# A minibinder at the amino terminus of a DUF1847 protein

The most distinctive residue of this site was the target's very first, a methionine that offered both a flexible, nonpolar side chain and a backbone open to hydrogen bonding. It belonged to a bacterial DUF1847 domain-containing protein, paired here with a 64-residue minibinder. All structures and binding changes were computed, and none was measured at the bench.

Target sequence: MIFTKALPYNDIKRKLDKSDVITIIGCESCVRASGCGGEEKMQELALKLRKDGYNVVDGYMVPSSCTPKLLFAKLGKNINTIISLACSAGLSNIKRYYSNYKIVETTTDIGLMVTDSDQKILKVTMPYQEHKNERGNEYGLCTGEAMDSKKLLIMEAEK

Starting binder: GWRSRARFILLIIISDIRNIEYFLSEDGSPGRSDEEVAALIITLLQDIRYQIRQLRRVLREELQ

A model of the two together, with the target as the first chain:
């Protein structure tokens, strides 16, 4: 899975115009597991933007935005802007399917993570070059809170 | 319950497969060498094997 972190709210706002008619398209996969996406985070972002005077009119949840067949929603008549609450793989698919829209990112990809649902932990196992300091860092699964787990995540060796 | 745990593990596996497709695509590979892309895919395959092991454990233990 791709581990993601939320962009600062003001960085998101800076890309929006008060005249934009906005929908959010959110993913239930990597960004939810990372703790910066999912239905709750979508609602929080929408309400915060509305409080600041932005015209967020709709929100669509997709189980996996990187699955092309799940991006079929016909957007509201006057929508001109999509806020993507997804990893870069999901964002790529949203850009391809909704190519005529202004698309605003909300997350940054850190690298690859391993997740364990029993321990409710994720571990950054292969960060991208620019995020090498994240290697081995652990976070709460679906919360994104930093953790100091003593329990070893056991992976199968490559043969 | 065990069904919700199994569904979450399946979601992880599906996401790993879609991430592999992404890194093989033009959108996911810019500025990366073939060796870097291969390493990303191998890491995702390792996670898939781990998650399959966890899913088998959930099904075997929780249904007996």
């Amino acid at each position: 899975m791709i581990f993601t972190k939320a962009l600062p709210y003001n960085d998101i706002k800076r890309k929006l115009d008060k005249s934009d008619v906005i929908t959010i398209i959110g993913c239930e996969s990597c960004v939810r597991a990372s703790g910066c996406g999912g239905e709750e985070k979508m609602q929080e972002l929408a309400l915060k933007l509305r409080k600041d005077g932005y015209n967020v009119v709709d929100g669509y949840m997709v189980p996996s935005s990187c699955t092309p067949k799940l991006l079929f929603a016909k957007l509201g008549k006057n929508i001109n802007t999509i806020i993507s609450l997804a990893c870069s793989a999901g964002l790529s698919n949203i850009k391809r399917y909704y190519s005529n829209y202004k698309i605003v990112e909300t997350t940054t990809d850190i690298g690859l993570m391993v997740t364990d649902s029993d321990q409710k932990i994720l571990k950054v196992t292969m960060p991208y070059q620019e995020h090498k300091n994240e290697r081995g860092n652990e976070y709460g699964l679906c919360t994104g809170e930093a953790m100091d787990s003593k329990k070893l995540l056991i992976m199968e060796a490559e043969k | 319950g065990w069904r919700s745990r199994a569904r979450f593990i399946l979601l992880i596996i599906i996401s790993d497969i879609r991430n592999i497709e992404y890194f093989l695509s033009e959108d996911g590979s810019p500025g990366r060498s073939d060796e870097e892309v291969a390493a990303l895919i191998i890491t995702l395959l390792q996670d898939i094997r781990y998650q399959i092991r966890q899913l088998r454990r959930v099904l075997r233990e929780e249904l007996q």

In the starting model, the binder's first helix ran past target M1, I2, C66, T67 and S88. The following loop reached target S92 and R96, and the second helix lay against target L112, M126 and the acidic stretch around E158.

## Q46R

With Q46R, predicted binding improved. On the second helix, glutamine had hydrogen-bonded to target E158, whereas arginine only grazed target M155. These contacts did not explain the gain, although a positive charge may have suited the acidic neighbourhood. This mutant became the working design.

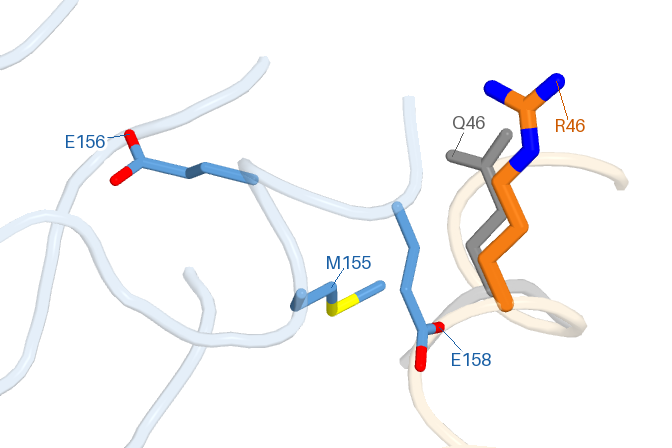
Q46R is shown beside target M155, E156 and E158, with the old side chain gray, the new one orange and the target's residues blue. Only one of the repeated predictions is pictured each time, with dashes for its possible hydrogen bonds; some don't hold up in repeat predictions, and the text doesn't count them.

## R18N+N19Q+D27E

For the R18N+N19Q+D27E mutant, modelled binding strengthened. On the first helix, N18 kept the hydrogen bond to target T67 and the contact with C66, but no longer packed against T67. The longer Q19 retained its hold on target I2 and also reached M1. In the loop, E27 met target S92 and R96 as aspartate had.

Nearby, binder L11 settled against target P63, and binder S15 traded contact with M1 for a hydrogen bond to target S29. All three swaps were carried forward, their separate contributions unresolved.

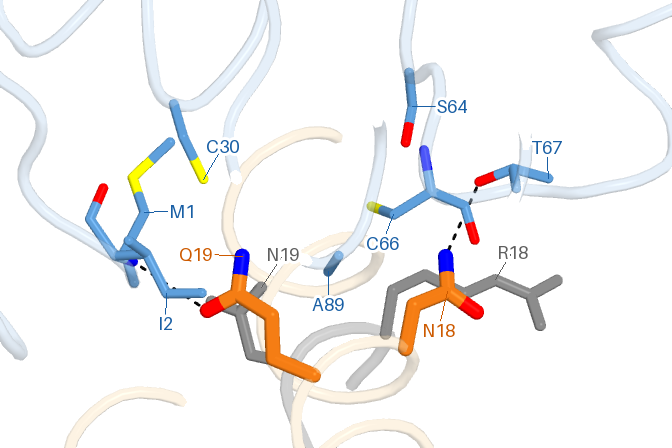
N19Q and R18N appear among target residues including M1, I2, C66 and T67.

## T43E

The T43E mutant's predicted affinity was higher than that of the working design. Glutamate preserved the second helix's packing against target L112 and M126 and added a hydrogen bond to T125, although binder L40 lost touch with M126. Its methylene groups plausibly covered the nonpolar surface while its carboxylate reached a polar partner. The swap was kept.

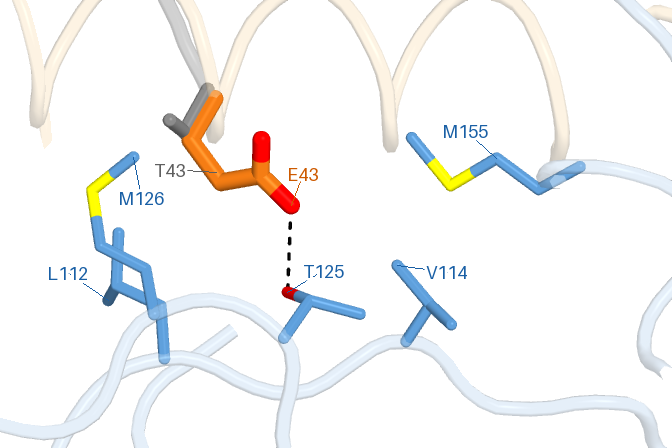
T43E is drawn with target L112, V114, T125, M126 and M155.

## F8Y+I14Q+Q54K

According to the structural model, F8Y+I14Q+Q54K decreased binding. F8, early in the first helix, had rested on target L141, but tyrosine found no lasting partner. Binder position 14 still only brushed target T67, and K54 gave up glutamine's faint contacts with target D116 and D118. Lost aromatic packing was one possible cause, and none of the swaps was retained.

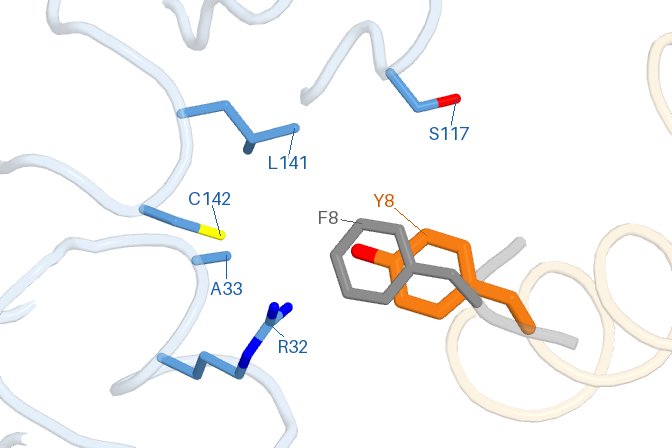
F8Y is shown with target R32, A33, S117, L141 and C142.

## L11Q+D16W+R46F

With L11Q+D16W+R46F, predicted binding weakened sharply. Q11 lost leucine's packing against target S29 and P63. W16 lay against target M1 and C30 but lacked aspartate's hydrogen bond to the M1 backbone, and F46 made no stable contact. The whole binder shifted, perhaps to accommodate the bulky indole, and the mutant was set aside.

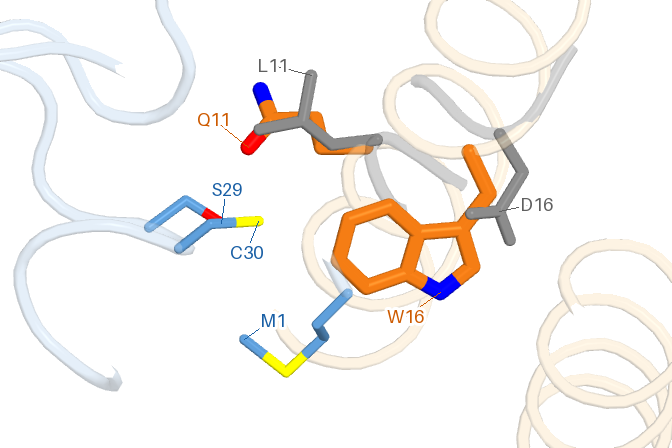
L11Q and D16W appear near target M1, S29 and C30, with the old binder laid onto the new pose.

## Y22Q+F23L+R57K

For the Y22Q+F23L+R57K mutant, computed binding deteriorated greatly. Y22 had hydrogen-bonded to target S88 and covered S88, A89 and S92, while F23 had nestled against target I2, L112 and Y128. On the second helix, R57 had paired with target D118.

The mutant could not be placed reliably on the target, so its new contacts were unknown. Removing neighbouring aromatic rings may have cost the first helix its anchor. The working design stood.

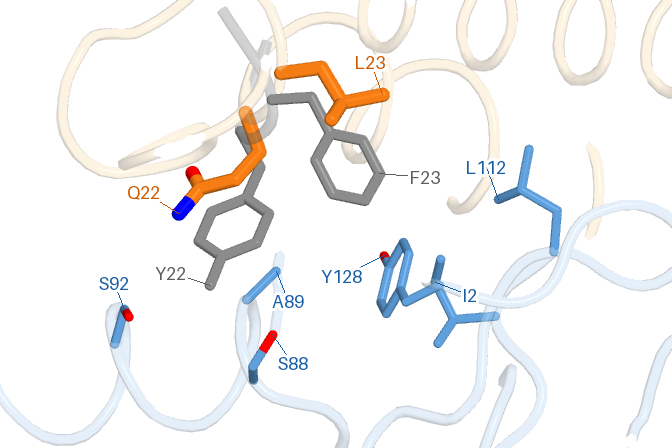
Y22Q and F23L are drawn with target I2, S88, A89, S92, L112 and Y128.

## I12V+R46Q+Y50R

The predicted affinity of I12V+R46Q+Y50R seemed about the same as the working design's. The smaller V12 still touched target M1, and Q46 grazed target E158. R50 only skimmed target M155 and E158, giving up tyrosine's hydrogen bond to D116 and its packing on I154 and M155. New contacts from binder A39 and L40 to target M126 may have compensated, or R50 may have supplied the charge removed at position 46. The swaps were not adopted.

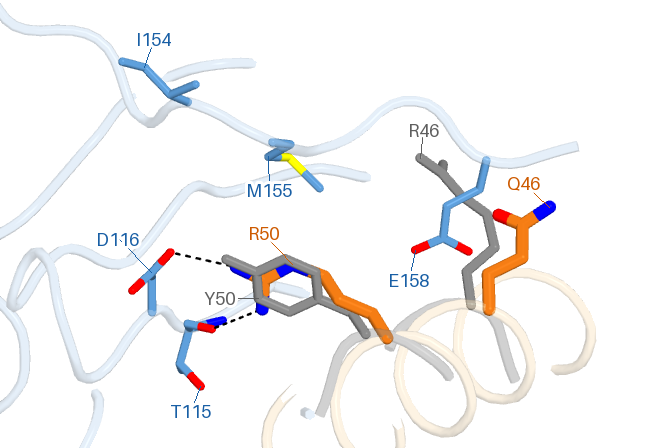
Y50R and R46Q appear beside target T115, D116, I154, M155 and E158.

## R5E+F8H+N18D

In the model, R5E+F8H+N18D reduced binding severely. E5 lost arginine's salt bridge to target D118, and H8 left target L141. Binder D18 still engaged target C66 and T67, but binder Q19 and Q51 lost their hydrogen bonds to the target backbone. A more negative first helix and the missing phenyl ring could both have contributed. The mutant was discarded.

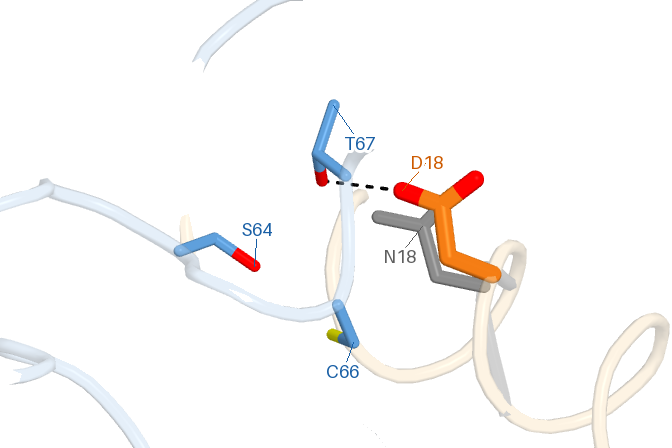
N18D is shown with target S64, C66 and T67.

## F8D

With F8D alone, binding was predicted to weaken. Aspartate did not replace the ring's contact with target L141, and the distant salt bridge between binder E27 and target R96 also disappeared. Tyrosine, histidine and aspartate had now all failed to hold L141, suggesting that this patch preferred a wholly nonpolar partner. F8 stayed.

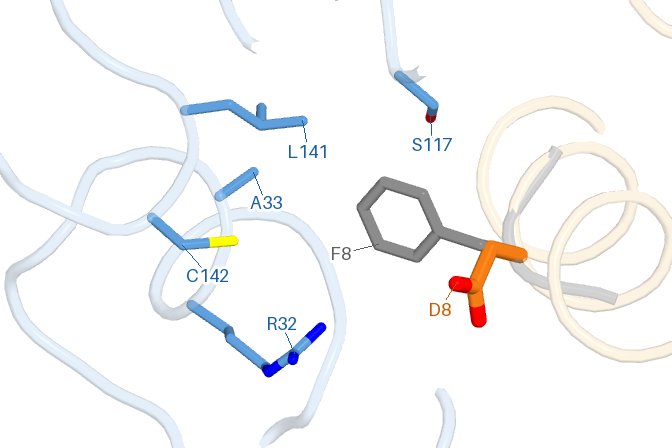
F8D is drawn with target R32, A33, S117, L141 and C142.

## S4I+Y22F+E43V

For the S4I+Y22F+E43V mutant, expected binding declined. Binder position 4 had no settled contact before or after. F22 kept the packing on target S88, A89 and S92, and V43 kept that on L112 and M126, but their respective hydrogen bonds to S88 and T125 were gone. Binder R5 also parted from target D118. The polar tips at positions 22 and 43 may have mattered, though neither was tested alone here, and the swaps were dropped.

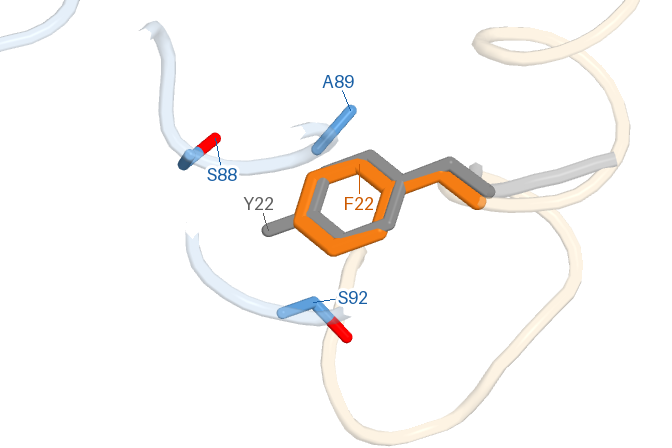
Y22F appears beside target S88, A89 and S92.

## L44F

Compared with the working design, L44F had a lower predicted affinity. Leucine on the second helix had touched target L112, and phenylalanine reached M1 as well. However, binder Q19 lost its packing on M1, F23 on L112 and E27 on S92. Despite new contacts along the first helix, the larger ring appeared to crowd its neighbours, and leucine was retained.

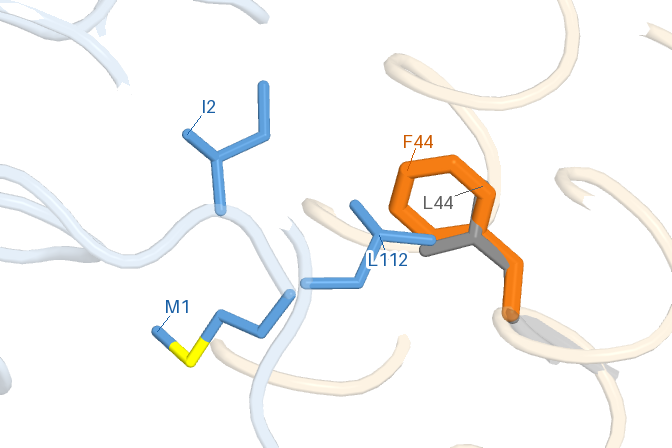
L44F is shown with target M1, I2 and L112.

## E27D

According to the model, E27D left binding essentially unaffected. The shorter loop side chain made the same contacts with target S92 and the same salt bridge to R96. Either acid seemed adequate, which suggested that the earlier gain from R18N+N19Q+D27E owed more to one or both helix swaps. E27 remained.

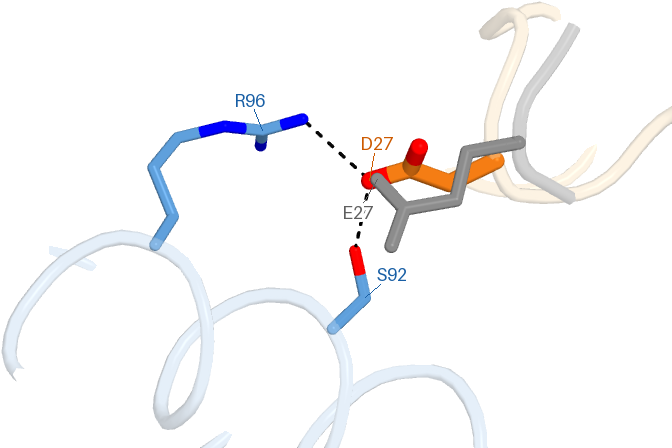
E27D is drawn beside target S92 and R96.

## Y22V

With Y22V, predicted binding fell steeply. Valine scarcely reached target A89, whereas tyrosine had spanned S88, A89 and S92 and hydrogen-bonded to S88. Binder Q19 also lost its M1 packing and its bond to the I2 backbone, and binder F23 came away from I2. This single swap implied that the tyrosine steadied the surrounding interface as well as its own patch. Y22 was kept.

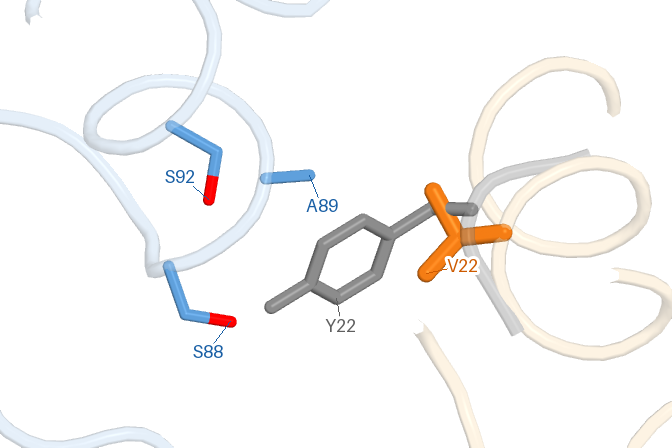
Y22V appears with target S88, A89 and S92.

## R5N

For the R5N mutant, modelled binding persisted nearly unchanged. Asparagine gave up the salt bridge to target D118 and found no replacement. That ion pair, near the start of the first helix, probably contributed little, as is common where water competes for charged groups. The swap was not carried forward.

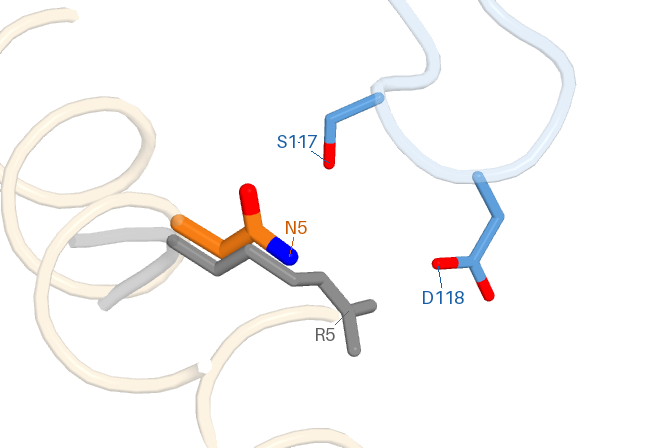
R5N is shown near target S117 and D118.

## R5K

The R5K mutant's computed affinity was seemingly level with the working design's. Lysine preserved the salt bridge to target D118, while binder E62 came close to that same acid. Keeping the bridge thus made no more evident difference than removing it had, and R5 stayed.

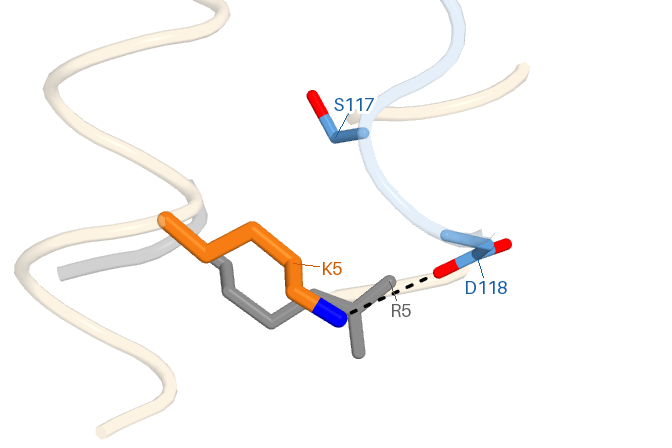
R5K is drawn near target S117 and D118.

## Q19M+E27D+E43L

According to the structural model, Q19M+E27D+E43L greatly decreased binding. M19 still touched target I2 but lost the hydrogen bond to its backbone and the packing on M1. L43 covered target L112 and M126 without bonding to T125, and D27 kept only its hydrogen bond to target S92. Because E27D alone had been tolerated, the nonpolar replacements at binder positions 19 and 43 were the likelier causes, singly or in combination. The mutant was not adopted.

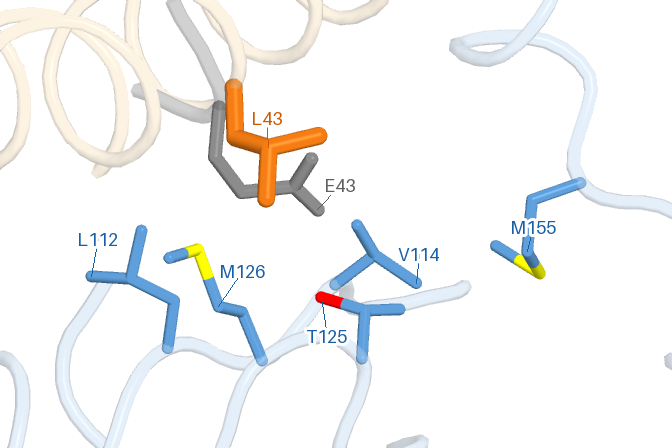
E43L appears with target L112, V114, T125, M126 and M155.

## The final design and the site's preferences

The best design carried R18N+N19Q+D27E+T43E+Q46R. It was predicted to bind far better than the starting binder, with a confidently modelled interface.

Final binder: GWRSRARFILLIIISDINQIEYFLSEEGSPGRSDEEVAALIIELLRDIRYQIRQLRRVLREELQ

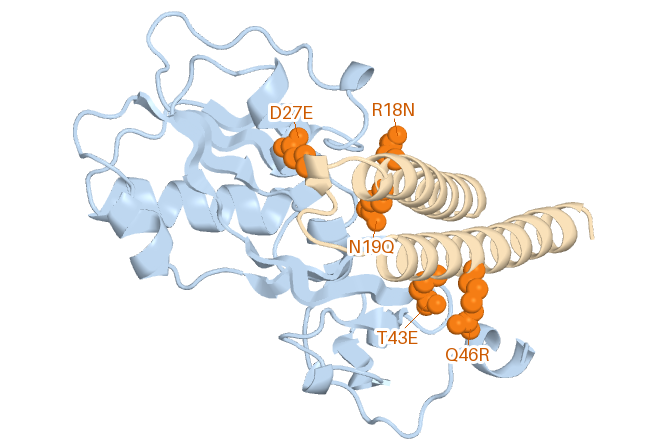
The whole final complex is shown with the target pale blue, the binder pale orange and the side chains that differ from the start as orange spheres.

The predictions favoured aromatic side chains at both ends of the binder's first helix: tyrosine at position 22 against target S88, A89 and S92, and phenylalanine at position 8 against target L141. Single swaps supported both. Binder F23 bridged target I2, L112 and Y128, although it was never changed alone. At binder position 44, leucine was preferred to the bulkier phenylalanine.

Around these residues, the predictions favoured side chains that both packed and hydrogen-bonded. The clearest case was binder E43, lying across target L112 and M126 while reaching T125. Binder Q19 at target M1 and I2, and N18 at target C66 and T67, fitted the same pattern on evidence from combined swaps. Either acid served at binder position 27, arginine was preferred to glutamine at 46 when compared alone, and the salt bridge from position 5 was dispensable.

Overall, the models favoured designs that avoided shrinking Y22, making F8 polar, crowding position 44 or stripping the hydrogen-bonding tips from Q19 and E43.